Side-chain replacements in a nanobody against dissimilatory sulfite reductase subunit gamma

The target is the bacterial sulfite reductase, dissimilatory-type subunit gamma: MAQLEVEGKVFEVDGDGFLTDPAVWNDDVAKLFAKYDGIEDLSEKHWAVVRIIRKNFEEKGNAPMIRTICQETGLKLREIYELFPLGPARGACRVAGLPKPDGCV

The starting nanobody, numbered sequentially along its chain, is: QVQLVESGGGLVQTGGSLRLSCAASGRIDSRYLMGWFRQAPGKEREFVSSILWNIDFRFYANSVKGRFTISRDNAKNTVYLQMNSLKAEDTAVYYCAAAYKEIWSFPPESEYKYWGQGTQVTVSS

Predicted complex (target, then binder):
């Protein structure tokens, strides 16, 4: 367990940098976590991916399948990796404030 | 290639302060995570703190949060660890380390490719 300090704010994260309490997540938290991955600004496409991940987590308790993300956004897998260079799990799910996924997305 | 040299260790009483420095020579850029680890006698090396070189994302192990502060001086290619309110359990050899974070958001210790020789910190009562 570790603490992340950025812009005067403190977040509890696990050893892989995932937020440990999903309830503290909001749009500003997403922007900070994205910035750590080199994503300076979250575009409408970034938000579409993040919102689908967040909705699936809130409804089902896990990350969605990558196929679901692609189908609902209209984005191809290559485009997901262009938006989130670290991929859907370590990139998009982390930015969406999910705890570390139990499996692969 | 990066070379790291620690300094600033020493003997200090409980409640005291020390400032460690880690001077980097060679090429350090925005893709490096610079960190401090420590190893007490008979114990495994443990994470203390890290900072992303290009932005002020600072990470602290829970055991040092509120007492230690990591910072950097880009002009001097140097990372600092300000250690306040020192306790006996802070006695250890402190290592500066660097990881290239291309693949990992938080690289494990095994991904830290560059290590200094260590500087001893001893906290006595």
């Amino acid at each position: 367990m570790a603490q992340l300090e950025v812009e005067g704010k403190v977040f509890e994260v696990d050893g892989d940098g995932f937020l440990t309490d999903p309830a503290v997540w909001n749009d500003d938290v997403a922007k900070l976590f994205a910035k750590y991955d080199g994503i300076e600004d979250l575009s409408e496409k970034h938000w579409a991916v993040v919102r689908i991940i967040r909705k699936n987590f809130e409804e089902k308790g896990n990350a969605p399948m990558i196929r679901t993300i692609c189908q609902e956004t209209g984005l191809k897998l290559r485009e997901i990796y262009e938006l989130f260079p670290l991929g859907p799990a370590r990139g998009a799910c982390r930015v969406a404030g999910l705890p570390k996924p139990d499996g692969c997305v | 290639q990066v070379q790291l040299v620690e300094s600033g260790g020493g003997l200090v009483q409980t409640g005291g302060s020390l400032r460690l420095s880690c001077a980097a020579s060679g090429r350090i850029d925005s893709r490096y995570l610079m960190g401090w680890f420590r190893q007490a006698p008979g114990k495994e090396r443990e994470f203390v703190s890290s900072i992303l070189w290009n932005i002020d994302f600072r990470f602290y192990a829970n055991s040092v949060k509120g007492r230690f502060t990591i910072s950097r001086d880009n002009a001097k290619n140097t990372v600092y660890l300000q250690m306040n309110s020192l306790k006996a359990e802070d006695t250890a050899v402190y290592y500066c380390a660097a990881a290239y974070k291309e693949i990992w958001s938080f690289p494990p210790e095994s991904e830290y490719k560059y290590w200094g020789q260590g500087t001893q910190v001893t906290v006595s009562s």

Nothing here is measured in the laboratory; every structure and every outcome is a computed prediction.

The variant F59→W, in CDR2, is predicted to bind worse than the starting design, which remains the baseline. Both rings rest against target L4 and Y36, but with tryptophan present the binder's F106 loses touch with target G17. The larger indole may disturb the neighbouring CDR3 while reaching nothing new.

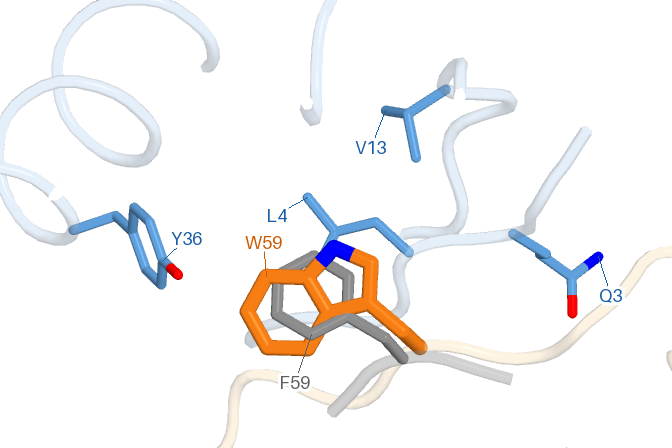
F59→W near target Q3, L4, V13 and Y36, with the old side chain gray, the new one orange and target residues blue. These views use one predicted model apiece and draw its polar contacts as dashes; the text counts only contacts that most of the models share.

With S105→A + F106→R, both in CDR3, predicted binding is weaker. Position 105 keeps its backbone hydrogen bond to target Y36, though its packing moves from Y36 to R94. F106 lies against target D16, G17 and Y36, whereas arginine reaches only G15. Losing the flat aromatic surface is a plausible cost, but the two replacements are not separated.

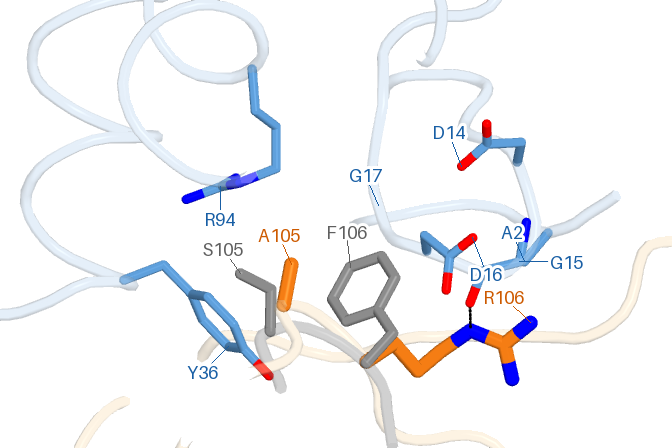
S105→A + F106→R with target D16, G17, Y36 and R94.

L52→P, in CDR2, outperforms the baseline in silico and is carried forward. Leucine and proline both sit against target Y36, so the contacts do not explain the gain. Proline restricts the backbone and might steady the loop in a useful shape.

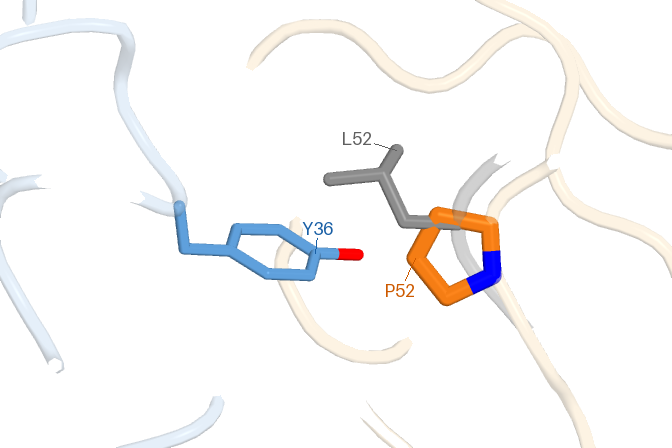
L52→P beside target Y36.

The CDR3 replacement K101→I reduces predicted binding. Lysine lies along target Y36 and donates a hydrogen bond to its backbone, while isoleucine makes no lasting contact. A shorter, branched side chain with no amine seems poorly suited to spanning this gap.

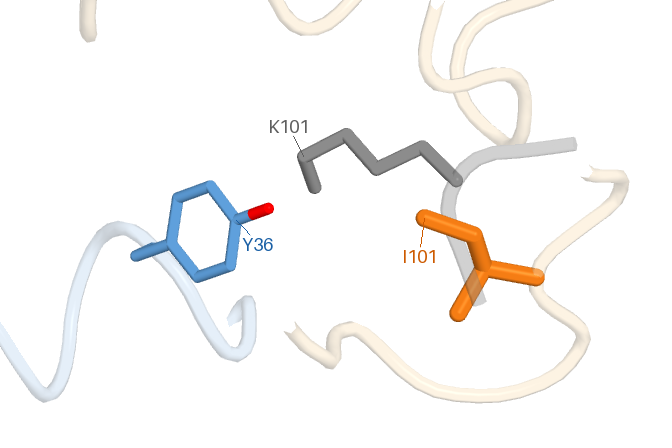
K101→I beside target Y36.

For I55→L + I103→D, predicted binding is stronger, and this variant becomes the baseline. In CDR2, L55 keeps the contact with target K35 and adds Y36, and the binder's F57 also gains K35. In CDR3, I103 only grazes target L86 and R90, whereas D103 forms a backbone hydrogen bond to R90. An acidic residue suits the vicinity of an arginine, but either replacement could account for the gain.

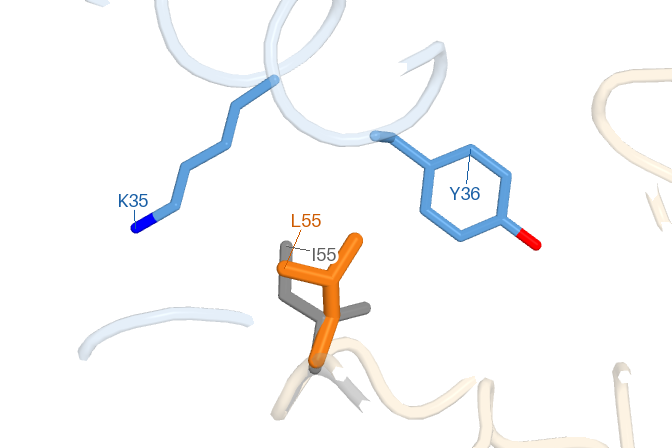
I55→L with target K35 and Y36.

W104→R, in CDR3, leaves predicted binding essentially unchanged and is not adopted. Arginine lies against target R90 as tryptophan does, although it brings like charges close together. In this arrangement the position apparently does not depend on the indole ring.

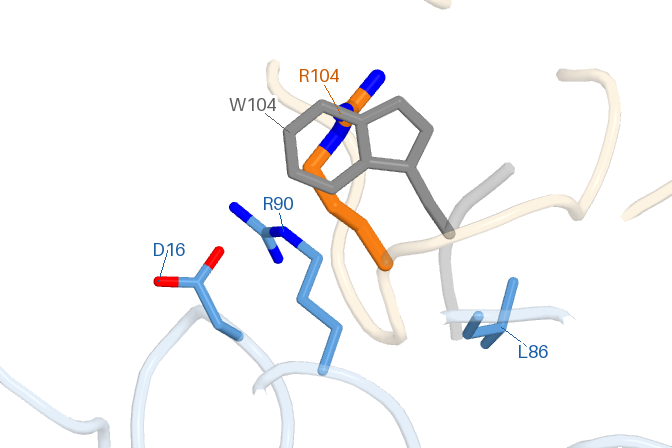
W104→R with target D16, L86 and R90.

E102→D + D103→I, both in CDR3, makes the nanobody much less likely to bind, by the model. The pose shifts: D102 forms a salt bridge with target R90, where glutamate only brushes L86, and I103 gives up the hydrogen bond to R90 to lie against Y36. The binder's W104 gains target G17, F33 and D37, but P52 loses Y36 and F57 loses L32 and K35. The new CDR3 contacts appear to come at the expense of the CDR2 fit.

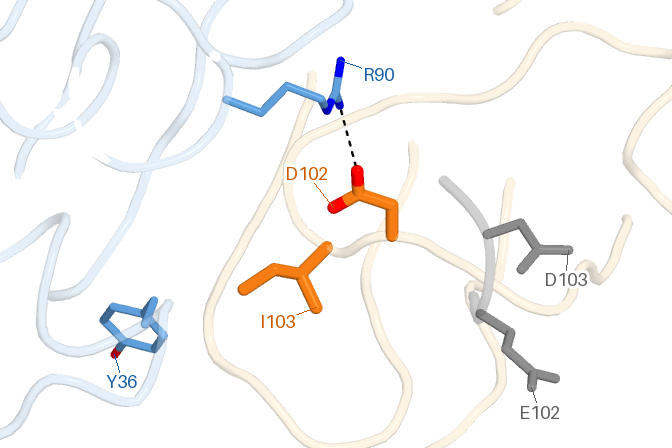
E102→D + D103→I with target Y36 and R90, the old binder laid onto the new pose.

The model sees no real difference with F59→Y, and phenylalanine stays. In this baseline F59 touches target A2, Q3, L4, V13 and G15. Tyrosine keeps A2, L4 and V13 and adds hydrogen bonds to the backbone of D14 and G15, while the binder's F106 gains L4. The hydroxyl is accommodated, but its bonds may only repay the cost of removing it from water.

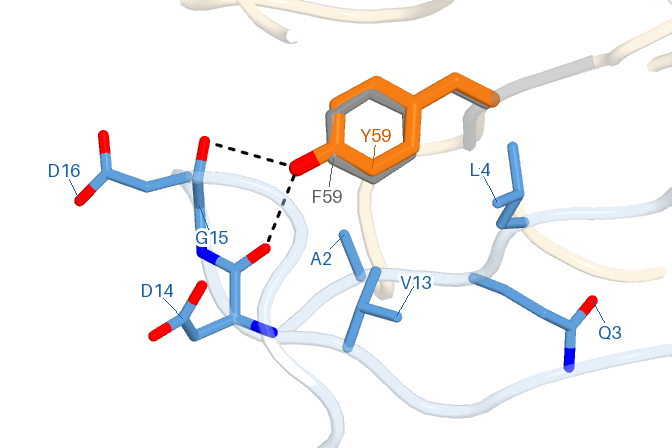
F59→Y with target A2, L4, V13, D14 and G15.

Predicted binding falls sharply with F57→L + R58→E in CDR2, and the model cannot place the nanobody reliably. In the baseline, F57 covers target L4, V6, L32, K35 and Y36, and R58 pairs backbone to backbone with E5. Leucine offers less surface to this largely hydrophobic patch, and glutamate could repel E5; either or both may be responsible.

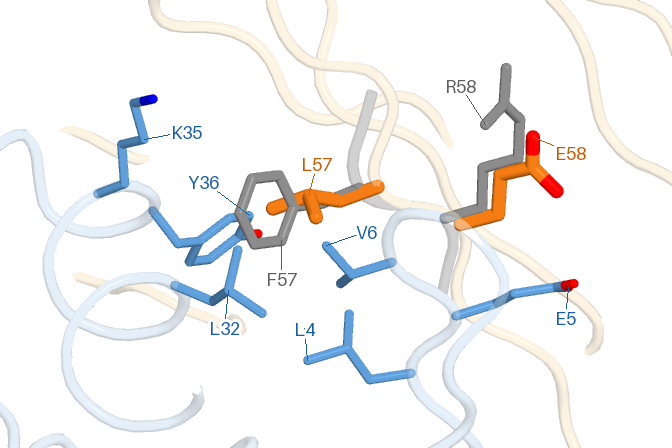
F57→L + R58→E with target L4, E5, V6, L32 and Y36.

The variant F57→I + D103→Y underperforms in silico. Isoleucine retains target L4, V6, L32 and Y36 but not K35, and the binder's F106 gains L4. Y103 keeps the backbone hydrogen bond to target R90, which needs no particular side chain. With so many contacts preserved, the cost may lie in the missing ring at 57, the missing charge at 103, or both.

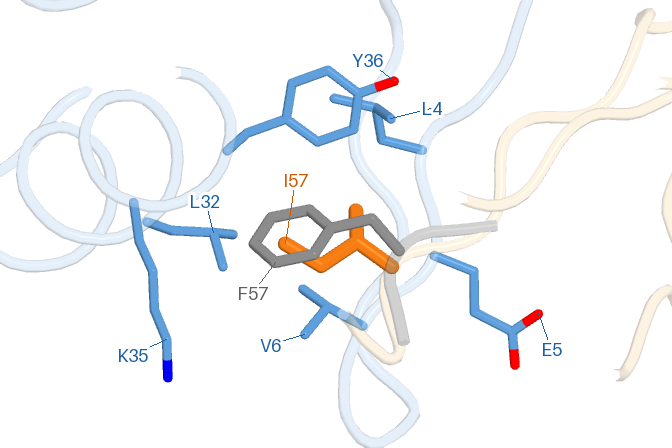
F57→I with target L4, V6, L32, K35 and Y36.

Predicted binding is improved by E102→D + P107→D, and both CDR3 replacements pass into the baseline. Neither does much directly: position 102 still only skims target L86, and D107 just reaches G15, where proline has no steady partner. Around them, the binder's D103 gains salt bridges with target R90 and R94, and W104 leaves R90 and gains L4. F57 loses target K35, and K101 loses its hydrogen bond to Y36. The benefit probably comes from a resettling of the loop, which cannot be assigned to either replacement alone.

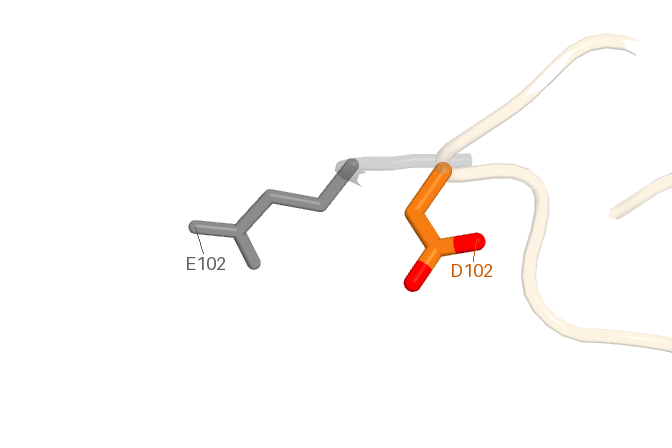
E102→D, with no target residue close enough to be drawn.

K101→W is predicted to bind far worse. Lysine still rests on target Y36, whereas the tryptophan variant has no dependable pose. Taken with the isoleucine result, this suggests that the site prefers a slender, flexible side chain with a polar tip to hydrophobic bulk.

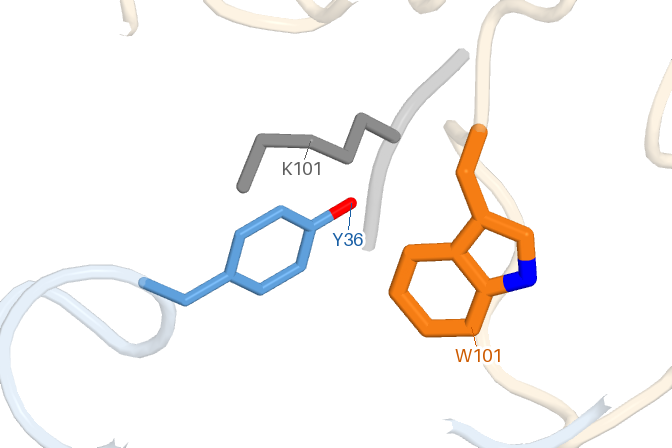
K101→W beside target Y36, the variant laid onto the earlier design's pose.

With W104→E, predicted binding is much weaker. Tryptophan now nestles among target L4, D16, G17, F33, Y36 and R94 and donates a hydrogen bond to D37. Glutamate abandons this pocket and merely brushes L86 and R90. The binder's D103 loses its salt bridges, although L55 regains target K35. Another negative charge is plausibly unwelcome near target D16 and D37, especially on an already acidic loop.

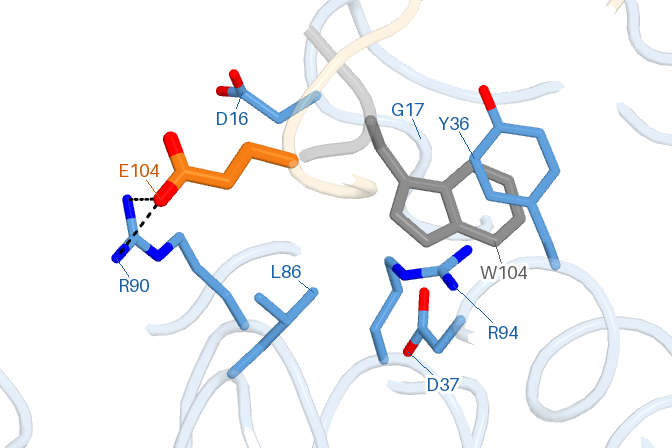
W104→E with target D16, G17, Y36, D37, R90 and R94.

W104→R + E109→P, both in CDR3, performs about as well as the baseline in silico and is not kept. Arginine only grazes target D16, and neither residue at 109 holds a target contact. The D103 salt bridges disappear, while the binder's K101 recovers its hydrogen bond to target Y36. The contacts do not explain why so much can be lost at no apparent cost. Unless P109 compensates, the contrast with glutamate points to charge at 104, more than the vacated pocket, as the earlier problem.

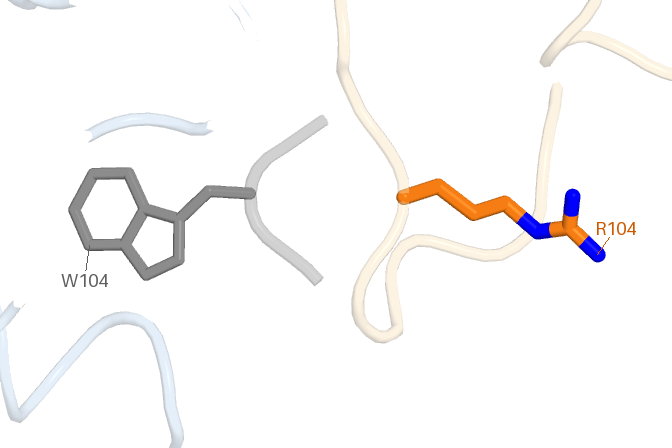
W104→R, the old binder laid onto the new pose, with no target residue close enough to be drawn.

Predicted binding is greatly reduced by F57→L + D103→N. Leucine touches the same target L4, V6 and Y36 as phenylalanine, and the binder's D107 settles against G15. Asparagine, similar in size to aspartate but neutral, loses the salt bridges to target R90 and R94 and scarcely reaches L86. Those bridges are dispensable in the preceding variant, so the missing charge at 103 or a poorer fit of leucine may matter beyond the contacts themselves.

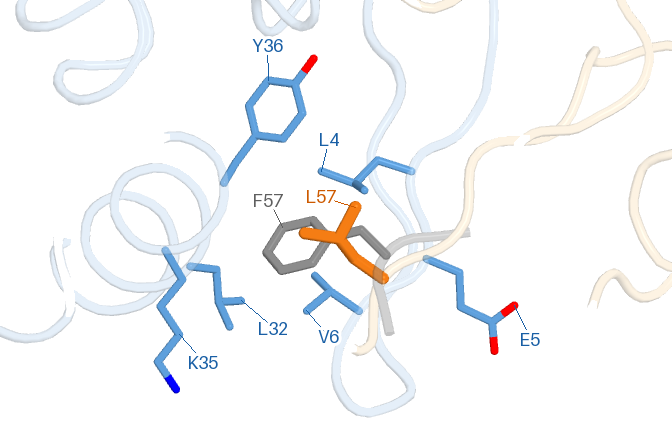
F57→L with target L4, V6 and Y36.

R58→K has no appreciable effect on predicted binding, so arginine remains. Both residues hydrogen-bond to target E5 through the main chain. The tolerance is consistent with a backbone contact and a conserved positive charge.

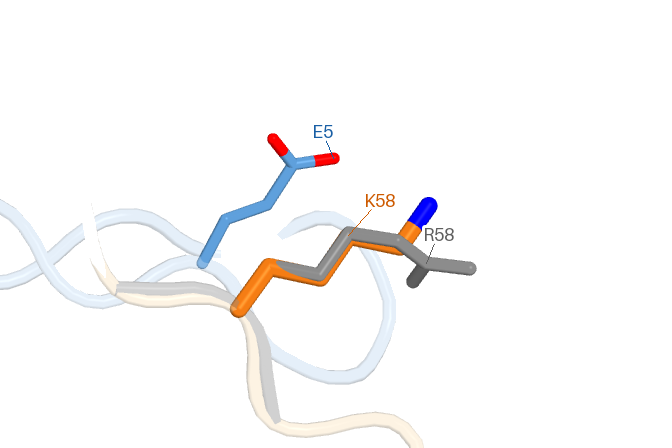
R58→K beside target E5.

The variant F106→Y is less likely to bind, by the model. Phenylalanine lies over target A2, V13, D14 and G15. Tyrosine adds hydrogen bonds to the backbone of A2 and D14 but loses V13. The hydroxyl may draw the ring away from a more valuable nonpolar contact.

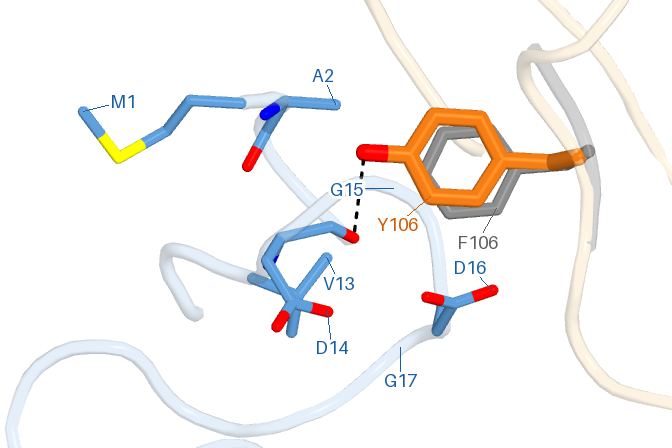
F106→Y with target A2, V13, D14 and G15.

F59→W + K101→R is predicted to bind worse than the baseline. W59 retains target L4, V13 and Y36, and R101 keeps its place on Y36 while adding a hydrogen bond to that residue's backbone. The binder's W104, however, loses target L4. Since F59→W alone also disturbs a CDR3 contact and lowers predicted binding, it is the likelier cause, though arginine is untested on its own.

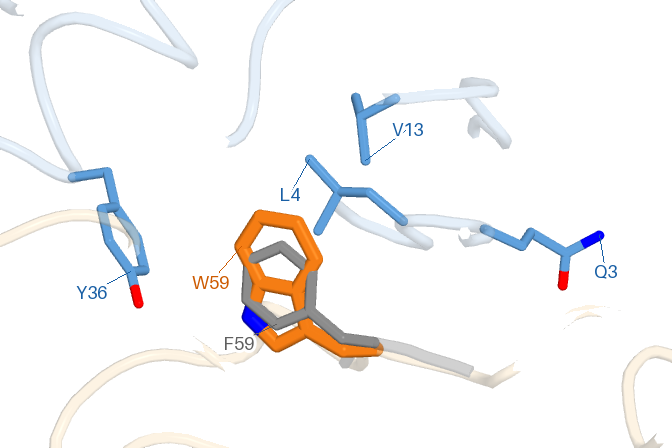
F59→W with target L4, V13 and Y36.

For F57→V + F59→I, predicted binding is far weaker, and no credible pose emerges. In the baseline the two rings together cover target L4, V6, V13 and Y36. Smaller, branched side chains probably leave this surface underfilled despite remaining hydrophobic.

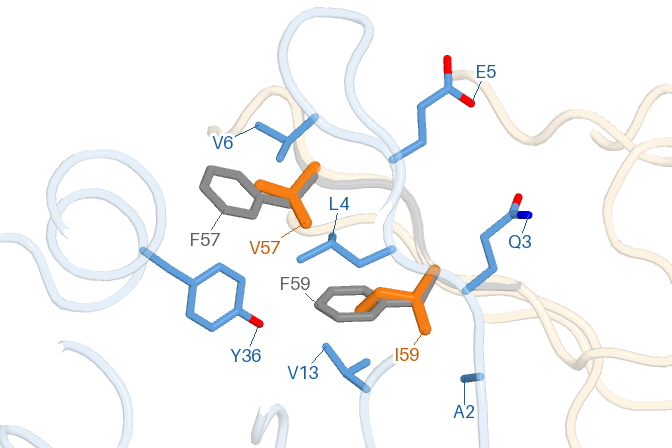
F57→V + F59→I with target L4, V6, V13 and Y36, the variant laid onto the earlier design's pose.

The best design carries L52→P + I55→L + E102→D + I103→D + P107→D. It is predicted to bind far better than the starting nanobody, and its interface is modelled with confidence. Its sequence is: QVQLVESGGGLVQTGGSLRLSCAASGRIDSRYLMGWFRQAPGKEREFVSSIPWNLDFRFYANSVKGRFTISRDNAKNTVYLQMNSLKAEDTAVYYCAAAYKDDWSFDPESEYKYWGQGTQVTVSS

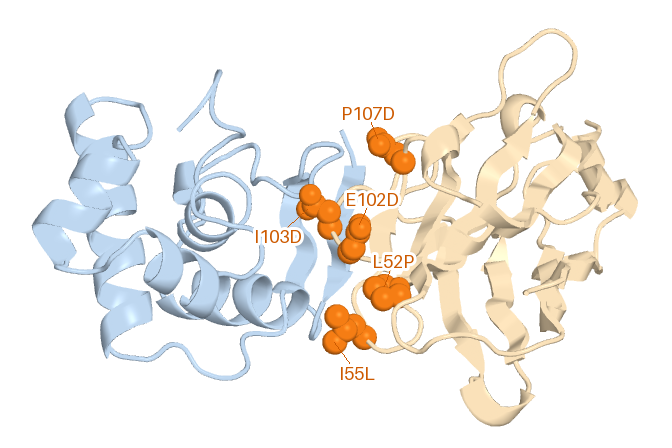
The final complex, with the target pale blue, the binder pale orange and side chains that differ from the start as orange spheres.

The predictions favor a binder that covers the hydrophobic surface around target L4, V6, V13 and Y36. Binder P52, L55, F57, F59, K101 and W104 all meet Y36. Alongside them, binder R58 and Y60 pair with the target strand at E5 and Q3 through the backbone, and framework K65 forms a salt bridge with target E12. The favored side chains are phenylalanine at 57 and 106, phenylalanine or tyrosine at 59, lysine at 101, and arginine or lysine at 58, with proline at 52 and leucine at 55. Aspartate at 103 complements target R90 and R94, accompanied by aspartates at 102 and 107. The evidence for 55, 57, 102, 103 and 107 comes only from paired replacements.

Tryptophan at 104 fills the pocket by target F33 and D37, and arginine is tolerated there, but the predictions disfavor glutamate. They also count against smaller aliphatic residues at 57, tryptophan at 59, hydrophobic replacements at 101 and tyrosine at 106. On this target, added hydrogen bonds do not by themselves improve predicted binding, and the better designs preserve the aromatic packing while adjusting the loops around it.